# Designing an antibody Fv against a KEOPS complex subunit

The target is a KEOPS complex subunit from unclassified Candidatus Altiarchaeales.

Target sequence (residues written without a prefix): MKYRAILKTTSHDAESVAKALSVDNVQLDDLRIETRMEGDFIETTVEAENAHTFLNTLDDIIYCQMVAERAVNGGKGK

Starting Fv (H: for heavy, L: for light, each chain numbered sequentially): VH: DVQLQESGPGLVKPSQSLSLTCSVTGYSKTSLYLINWIRQFPGNKLEWMGYIDWEGDTVYNPSLKNRVSITRDTSKNQFFLKLNSVTAEDTARYYCTRHDVRFQYWGQGTLVTVSA VL: DIVMTQSQKFMSTSVGDRVSITCKASQNVYKFLAWYQQKPGQSPKLLIYSATRRNTGVPDRFTGSGSGTDFTLTINNMKSEDLADYFCQQLYKDPVTFGAGTKLELK

A model of the two together, with the target as the first chain:
């Protein structure tokens, strides 16, 4: 695939956040998203044939991690 | 904040080439970007013409049959559209756009009329 | 090419109404769909990206829904400034393609 990135992010509860992100993982001819956990790090690999899809997917992963971290914090507001 | 401004001749004769410049100013948080050229015909139909990416690689709409080229001058942060062998059907408002990871930016567009 | 179909070219509406504009893709575009608003003399303005996410500064009365092939832009509590053309755009496959647009008109 023409475009490839690895996002490496952290979380206080990386296991729960990685599980939440893995719901959106895909294996398509034109788009591949894989999420794995290594300790406190979450590693998400994105591969795409289309540049717009690639950039939008990167943004979506960052957004989805933000949403998942709020849910893991259980309405604490923090 | 990123701003885009299209410029170039407003009138082009049939069979000639249309040449436009997109001048990009302002700050972007990432070095990953696409500069697209999109045109809007009378009657409001929108057509994506192609893009140039952050590495200088281009992708074009096949409907333009190799008439289109997109280039850049990174030292001036300028991007260029050339459309060859124009006809009256190429009369449109031409936009450049920038797509970052988070944000999209549109220029105001420039009207190009193809007339004898 | 992925054909984006907005079946309603014109829609008559009134201030305060709930308005739904539909867009159908000829093949699966997943969530890689955007909605734009365009007023006369202006460039298109991004409203919704990734099918459901509002762009910065877009009022919460605008909502996007759907995935795959069937998408909807909903305007709750329609205001006079919302009278405009609305376009969908798929960004899943090149060439990037747009719907033909839906014009909201005052009844």
């Amino acid at each position: 695939m023409k475009y490839r990135a690895i996002l490496k992010t952290t979380s206080h509860d990386a296991e729960s956040v990685a599980k939440a992100l893995s719901v959106d993982n895909v294996q398509l001819d034109d788009l591949r998203i894989e999420t794995r956990m290594e300790g406190d790090f979450i590693e998400t690999t994105v591969e795409a044939e289309n540049a717009h899809t690639f950039l939008n997917t990167l943004d979506d992963i960052i957004y989805c991690q933000m949403v998942a971290e709020r849910a893991v914090n259980g309405g604490k507001g923090k | 904040d990123v701003q885009l401004q299209e410029s170039g001749p407003g009138l082009v004769k049939p069979s000639q080439s249309l040449s436009l410049t997109c001048s990009v100013t302002g700050y972007s948080k990432t070095s990953l970007y696409l500069i697209n050229w999109i045109r809007q015909f009378p009657g409001n139909k929108l057509e994506w013409m192609g893009y140039i990416d952050w590495e200088g690689d281009t992708v074009y709409n096949p409907s333009l049959k190799n008439r289109v080229s997109i280039t850049r001058d990174t030292s001036k942060n300028q991007f260029f559209l050339k459309l060859n062998s124009v006809t009256a059907e190429d009369t449109a408002r031409y936009y450049c756009t920038r797509h970052d990871v988070r944000f999209q930016y549109w220029g105001q567009g420039t009207l190009v009329t193809v007339s004898a | 090419d992925i054909v984006m179909t907005q079946s309603q070219k014109f829609m008559s509406t009134s201030v305060g109404d709930r308005v739904s504009i539909t867009c159908k893709a000829s093949q699966n575009v997943y969530k890689f769909l955007a909605w734009y608003q365009q007023k006369p003399g202006q460039s298109p303005k991004l409203l919704i990206y990734s099918a459901t996410r509002r762009n910065t500064g877009v009022p919460d009365r605008f909502t996007g829904s759907g995935s795959g092939t069937d998408f909807t832009l909903t305007i709750n509590n329609m205001k006079s400034e919302d009278l405009a053309d609305y376009f969908c755009q798929q960004l899943y496959k090149d060439p990037v393609t747009f719907g033909a647009g839906t014009k909201l008109e005052l009844k």

All structures and binding outcomes here are predictions from computed models of the complex, not measurements.

## Candidate 1

Problem: Is L:R53L predicted to enhance binding over the starting design, our first reference?

Solution: No, it reduces predicted binding. L:R53 in CDR-L2 forms a salt bridge with target D59 and rests against Y63. Leucine keeps the Y63 contact but cannot pair with an acid. The lost bridge probably explains the decline, although contacts also shift elsewhere.

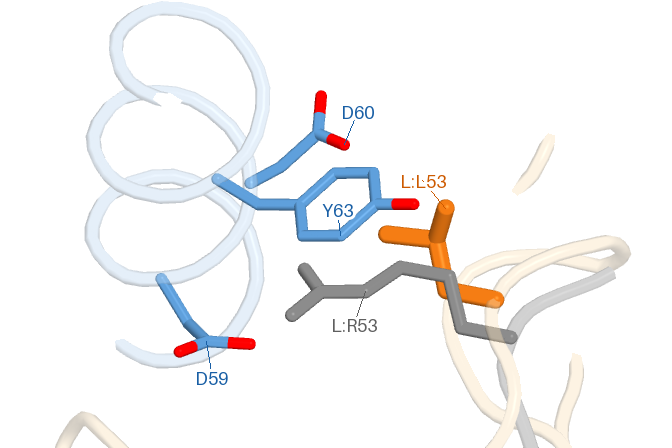
L:R53L near D59, D60 and Y63, with the old side chain gray, the new one orange and target residues blue. The close-ups each come from a single predicted structure, whose polar contacts are dashed; the discussion ignores those that don't recur across predictions.

## Candidate 2

Problem: Could L:R53Q with L:K93R give the binder a tighter modelled hold?

Solution: No, a looser hold is predicted. In CDR-L3, L:R93 preserves the lysine's salt bridge to D30. L:Q53 still touches Y63 but loses the bridge to D59. That is the likelier cause, suggesting that a neutral polar group cannot replace the charge.

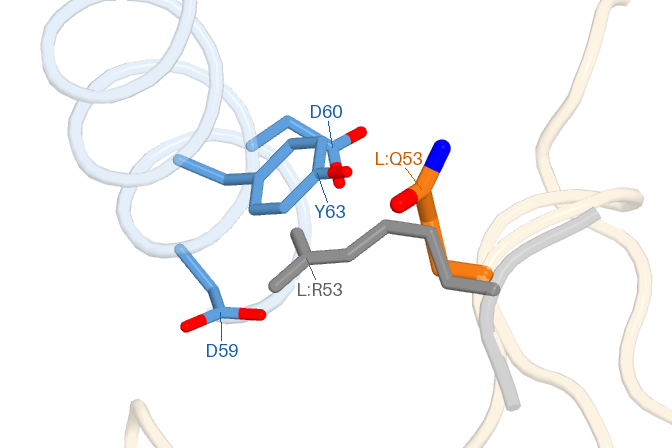
L:R53Q with target D59, D60 and Y63.

## Candidate 3

Problem: Do H:V59F, L:Y49D and L:R53E leave predicted binding unchanged?

Solution: No, predicted binding goes down. H:F59 in CDR-H2 makes fuller contact with K2, while framework position L:49 trades a marginal contact with D59 for one with N56. L:E53 loses the D59 and Y63 interactions and sits close to the negatively charged D60. Adding acids beside an acidic helix plausibly causes repulsion, though no mutation is tested alone.

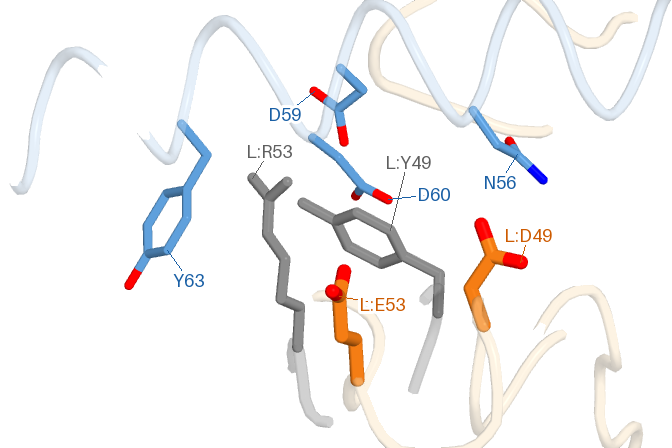
L:R53E and L:Y49D with target N56, D59, D60 and Y63.

## Candidate 4

Problem: Does L:D94E strengthen the binder's computed hold?

Solution: No, predicted binding stays roughly where it was, and the starting design remains the reference. This CDR-L3 aspartate hydrogen-bonds to N50, whereas the longer glutamate simply lies against it. L:Y92 gains a D30 contact and a backbone hydrogen bond to N50, which may compensate.

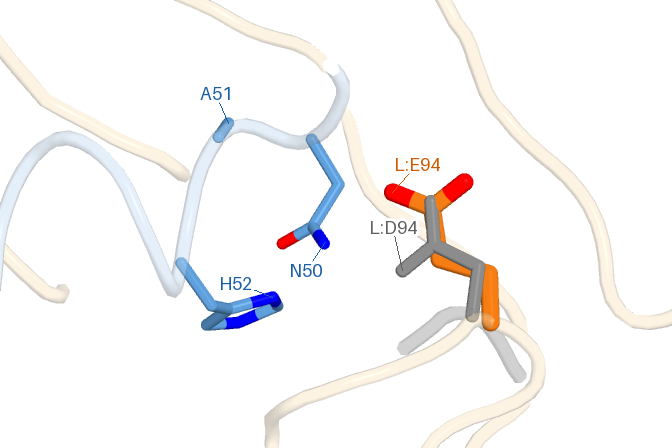
L:D94E with target N50, A51 and H52.

## Candidate 5

Problem: If H:D57Y and L:S50L were the only differences from the reference, would predicted binding remain the same?

Solution: No, it is predicted to increase, and this candidate becomes the reference. In CDR-H2, H:Y57 lies against K2, which the aspartate hardly reaches. In CDR-L2, leucine meets N56 and D60, where serine has no stable contact. Both larger side chains appear to fill unused space, so neither can take sole credit.

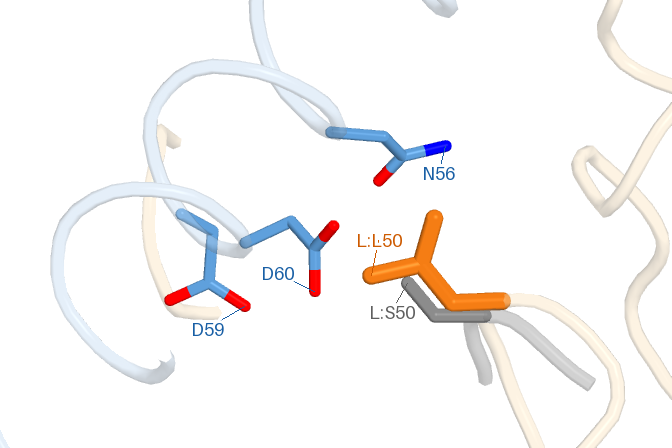
L:S50L with target N56, D59 and D60.

## Candidate 6

Problem: Does the L:L91I variant enhance modelled binding?

Solution: No, predicted binding is essentially unaltered, and leucine stays. Both isomers at this CDR-L3 position touch H52 and hydrogen-bond to T53 through the backbone. Isoleucine also reaches N56, with no evident benefit.

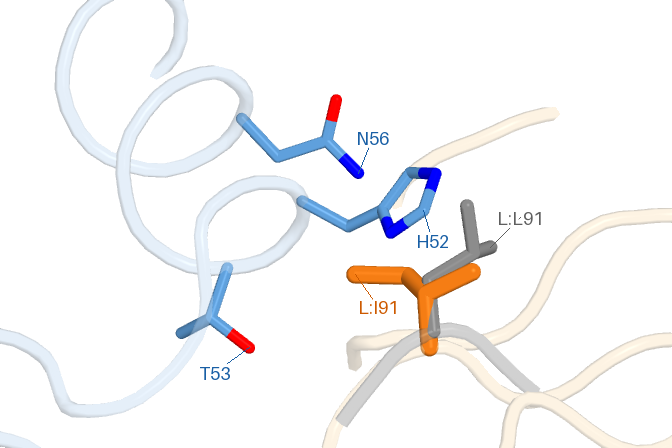
L:L91I with target H52, T53 and N56.

## Candidate 7

Problem: Could H:L34F give the binder a tighter predicted hold?

Solution: Yes, the modelled hold is tighter, and the mutation joins the reference. Like leucine, this CDR-H1 phenylalanine touches A51, H52 and L55, but its broad ring may cover the helix better. Nearby, H:L32 gains contact with L55, H:W48 with H52 and H:D53 with Y3. H:H99 loses its H52 and L55 contacts and its hydrogen bond to N56, so the gain may reflect a wider repacking.

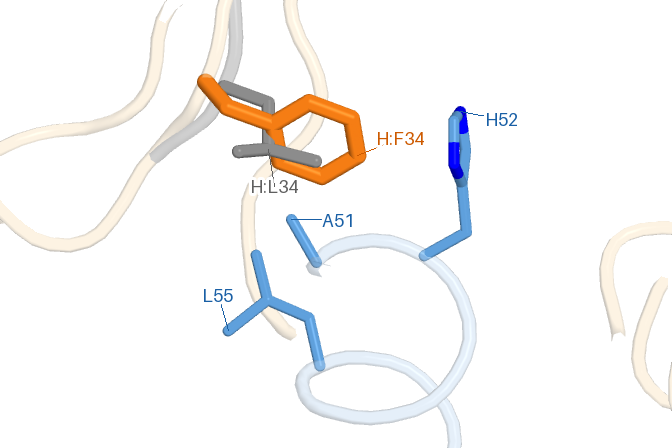
H:L34F with target A51, H52 and L55.

## Candidate 8

Problem: Does H:Y33F leave computed binding unchanged?

Solution: Yes, it is predicted to be about the same, and the reference stands. Either ring at this CDR-H1 position only grazes L55, so the hydroxyl seems to contribute little to the interface.

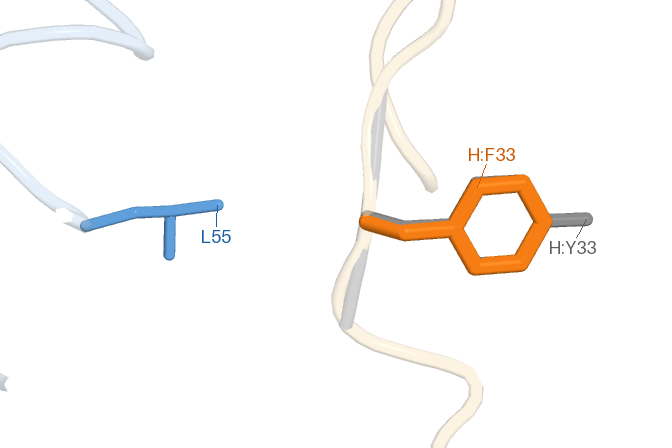
H:Y33F with target L55.

## Candidate 9

Problem: Is H:D53M expected to strengthen the binder's hold?

Solution: No, predicted binding gets much weaker. H:D53 in CDR-H2 hydrogen-bonds to Y3. Methionine touches Y3 and A51 but loses that bond, and neighbouring H:W54 comes away from Y3, A51 and F54. A new hydrogen bond from H:Y51 to Y3 does not make up for this. The short aspartate may both anchor Y3 and leave room for the tryptophan.

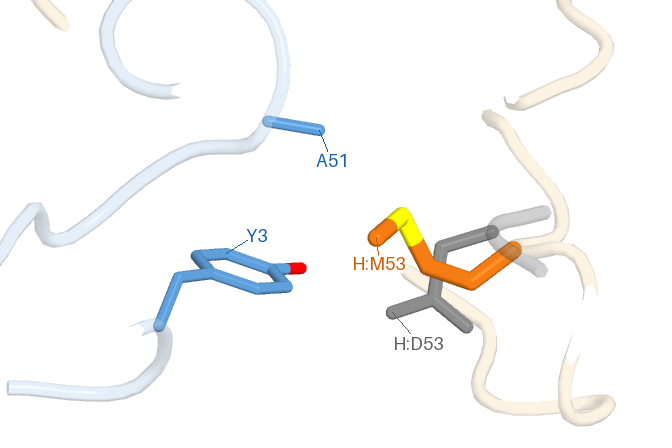
H:D53M with target Y3 and A51.

## Candidate 10

Problem: If only H:V101I, L:Y49F and L:D94L differed from the reference, would modelled binding remain the same?

Solution: No, it is predicted to increase, and all three enter the reference. H:I101 in CDR-H3 keeps valine's contacts with L58 and D59, and L:L94 stays against N50. L:F49 gives up a hydrogen bond that tyrosine makes to D59 in the previous reference. H:W48 also loses its H52 contact, and L:R53 a bridge to D60. Greater hydrophobic burial may help, but the contacts do not explain the gain.

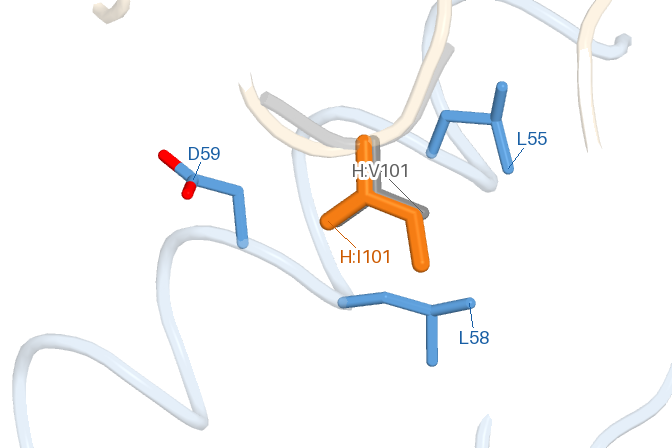
H:V101I with target L55, L58 and D59.

## Candidate 11

Problem: Does combining H:D100S, L:Y92Q and L:V96L enhance predicted binding?

Solution: No, it greatly reduces predicted binding, and the complex cannot be modelled reliably. In the reference, H:D100 in CDR-H3 only brushes L55. In CDR-L3, L:Y92 lies against D30 with a backbone bond to N50, and L:V96 touches H52. Losing the ring or crowding H52 could be responsible, but the effects cannot be separated.

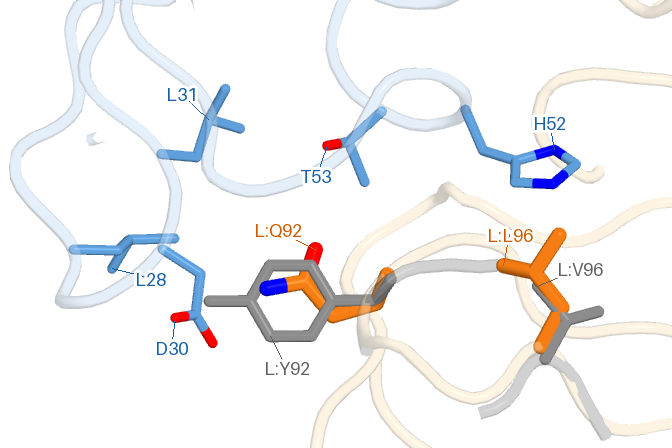
L:Y92Q and L:V96L overlaid on the reference pose, with target L28, D30, L31, H52 and T53.

## Candidate 12

Problem: Could L:Y92L tighten the computed hold on the target?

Solution: No, the predicted hold is looser. Leucine keeps the backbone bond to N50 and adds one to T53, but loses the ring's contact with D30. Across the interface, H:L32 leaves L55, H:W54 leaves A51 and H:I101 leaves L58. The tyrosine may therefore help seat the whole Fv.

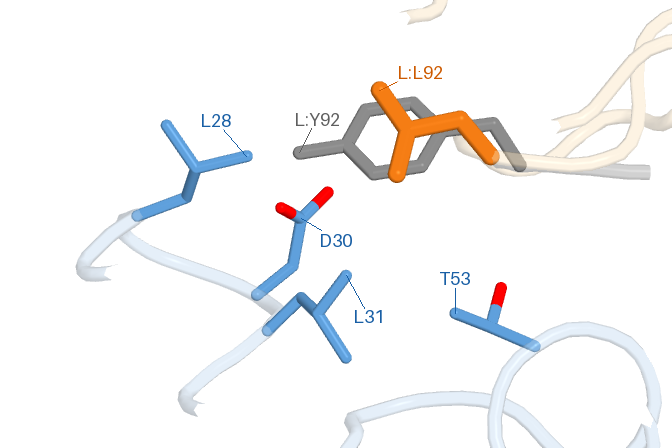
L:Y92L with target L28, D30, L31 and T53.

## Candidate 13

Problem: Does L:Y30M leave modelled binding unchanged?

Solution: Yes, predicted binding is roughly unchanged, and tyrosine stays. This CDR-L1 ring rests on L28, while the flexible methionine reaches V26 and L31 as well. Either hydrophobic surface seems adequate, and touching more residues brings no clear advantage.

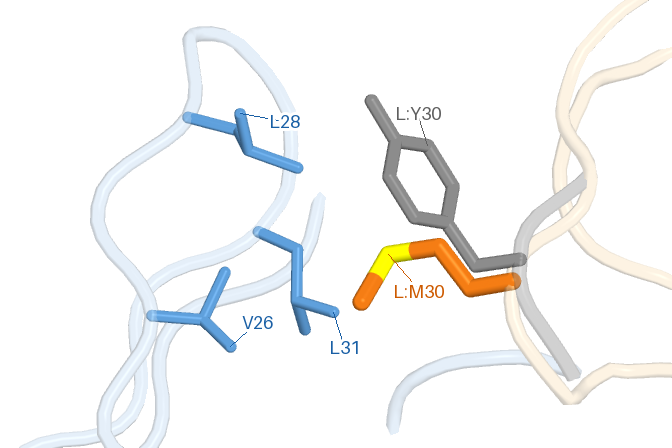
L:Y30M with target V26, L28 and L31.

## Candidate 14

Problem: Do H:F34S, H:Y51F and L:F32I strengthen the predicted hold?

Solution: No, predicted binding gets far weaker, with no dependable model of the complex. In the reference, H:F34 covers A51, H52 and L55. H:Y51 in CDR-H2 touches A51 and H52 and hydrogen-bonds to the A51 backbone, while L:F32 in CDR-L1 meets L31, T53 and N56. Removing two rings and a hydroxyl probably strips much of the support around this helix, though each mutation's share is unknown.

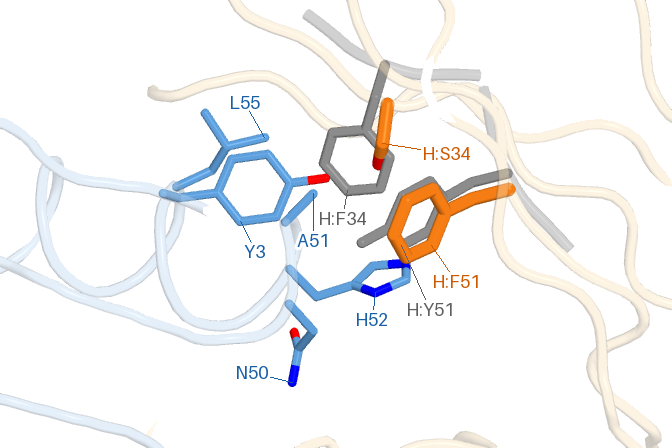
H:Y51F and H:F34S with target Y3, N50, A51, H52 and L55.

## Candidate 15

Problem: With L:Y30N and L:Y92I as the only differences from the reference, would computed binding remain the same?

Solution: No, it is predicted to decrease. The small, polar L:N30 scarcely reaches L28. L:I92 keeps the backbone bond to N50 but loses D30, as leucine does. Although L:R53 regains its bridge to D60, reduced packing around L28 and D30 appears to matter more.

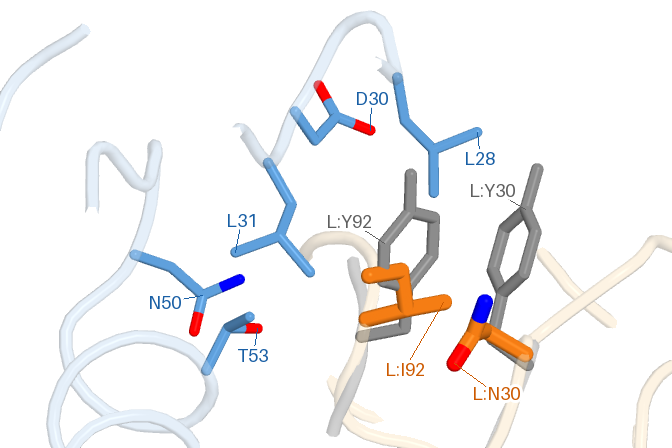
L:Y92I and L:Y30N with target L28, D30, L31, N50 and T53.

## Candidate 16

Problem: Are H:W54Y, L:K93Q and L:L94D together predicted to enhance binding?

Solution: No, they reduce predicted binding. H:W54 spans Y3, A51, F54 and L55, whereas tyrosine reaches only Y3. Neutral L:Q93 loses the salt bridge to D30, and L:D94 still touches N50. A new bridge from H:E55 to K2 is apparently not enough, and any of the three mutations may contribute to the decline.

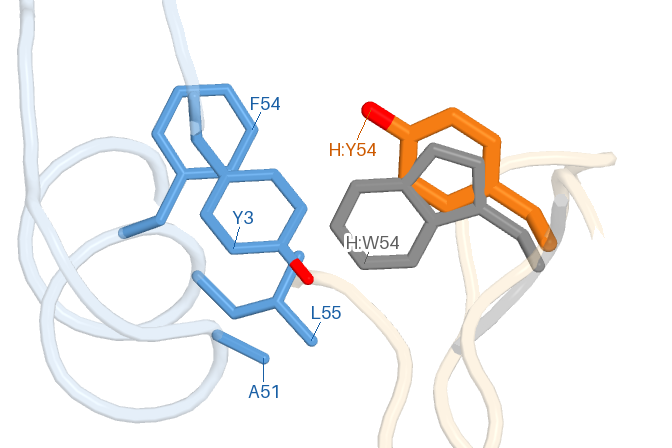
H:W54Y with target Y3, A51, F54 and L55.

## Candidate 17

Problem: Could L:F49P give the binder a tighter modelled hold?

Solution: No, the predicted hold stays similar, and phenylalanine is kept. The framework ring only skims D59, and proline only skims N56. Meanwhile, L:L91 takes over an N56 contact from L:F32. Position L:49 seems peripheral in this reference.

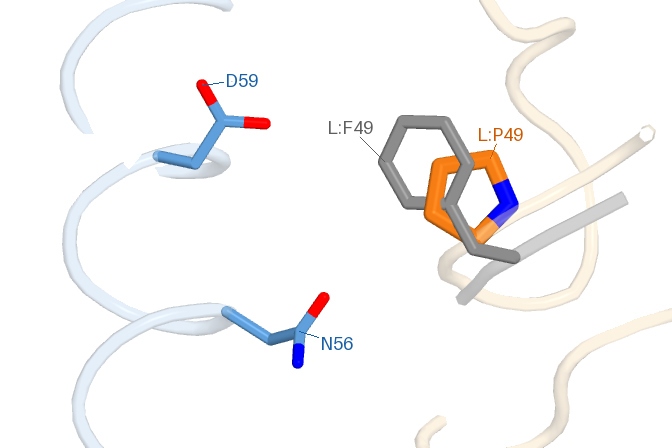
L:F49P with target N56 and D59.

## Candidate 18

Problem: Does L:R53F leave predicted binding unchanged?

Solution: No, predicted binding drops sharply, and no trustworthy bound arrangement emerges. Phenylalanine might suit Y63, but it cannot reproduce arginine's salt bridge with D59. Every replacement tried here removes the positive charge and lowers predicted binding. The rigid ring may also fit poorly.

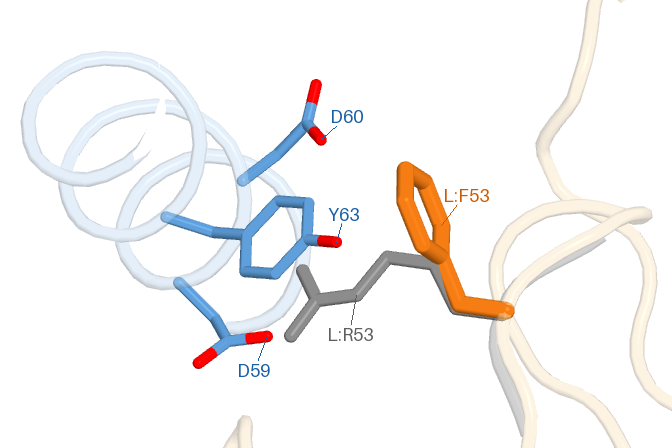
L:R53F overlaid on the reference pose, with target D59, D60 and Y63.

## The final design

Candidate 10 is the best overall and is predicted to bind far better than the start. It carries H:L34F, H:D57Y, H:V101I, L:Y49F, L:S50L and L:D94L, and its interface is modelled with confidence.

Final sequence: VH: DVQLQESGPGLVKPSQSLSLTCSVTGYSKTSLYFINWIRQFPGNKLEWMGYIDWEGYTVYNPSLKNRVSITRDTSKNQFFLKLNSVTAEDTARYYCTRHDIRFQYWGQGTLVTVSA VL: DIVMTQSQKFMSTSVGDRVSITCKASQNVYKFLAWYQQKPGQSPKLLIFLATRRNTGVPDRFTGSGSGTDFTLTINNMKSEDLADYFCQQLYKLPVTFGAGTKLELK

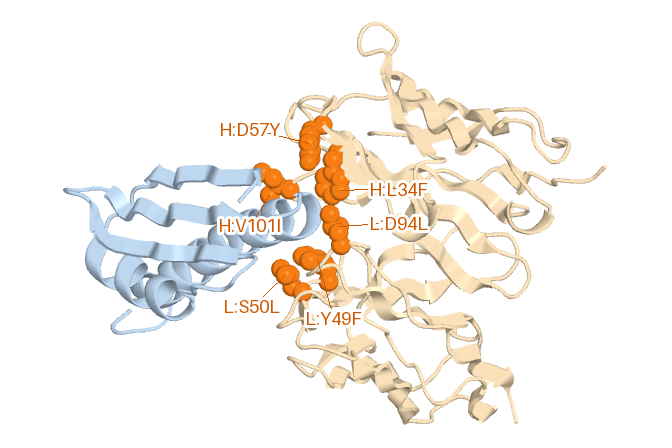
The final complex, with the target pale blue, the binder pale orange and side chains that differ from the start as orange spheres.

## What this target wants from a binder

The predictions favor aromatic cover over the target helix around A51 to N56 and the neighbouring Y3. Phenylalanine at H:34 is the only gain traced to a single mutation. H:Y51, H:W54 and L:F32 also line this surface, though they are tested only in combinations. Beside them, the models prefer a short hydrogen-bonding aspartate at H:53.

Against the target's acids, the favored design places L:R53 at D59, L:K31 at D60 and L:K93 at D30, with the strongest evidence for the arginine. Along the loop, the predictions favor tyrosine at L:92 and accept tyrosine or methionine at L:30. Larger or more hydrophobic side chains help as groups: H:Y57 with L:L50, and H:I101 with L:F49 and L:L94.

The predictions argue against removing the charge at L:53, adding acids near D59 and D60, putting methionine at H:53, or shrinking the rings at H:34, H:54, L:32 and L:92.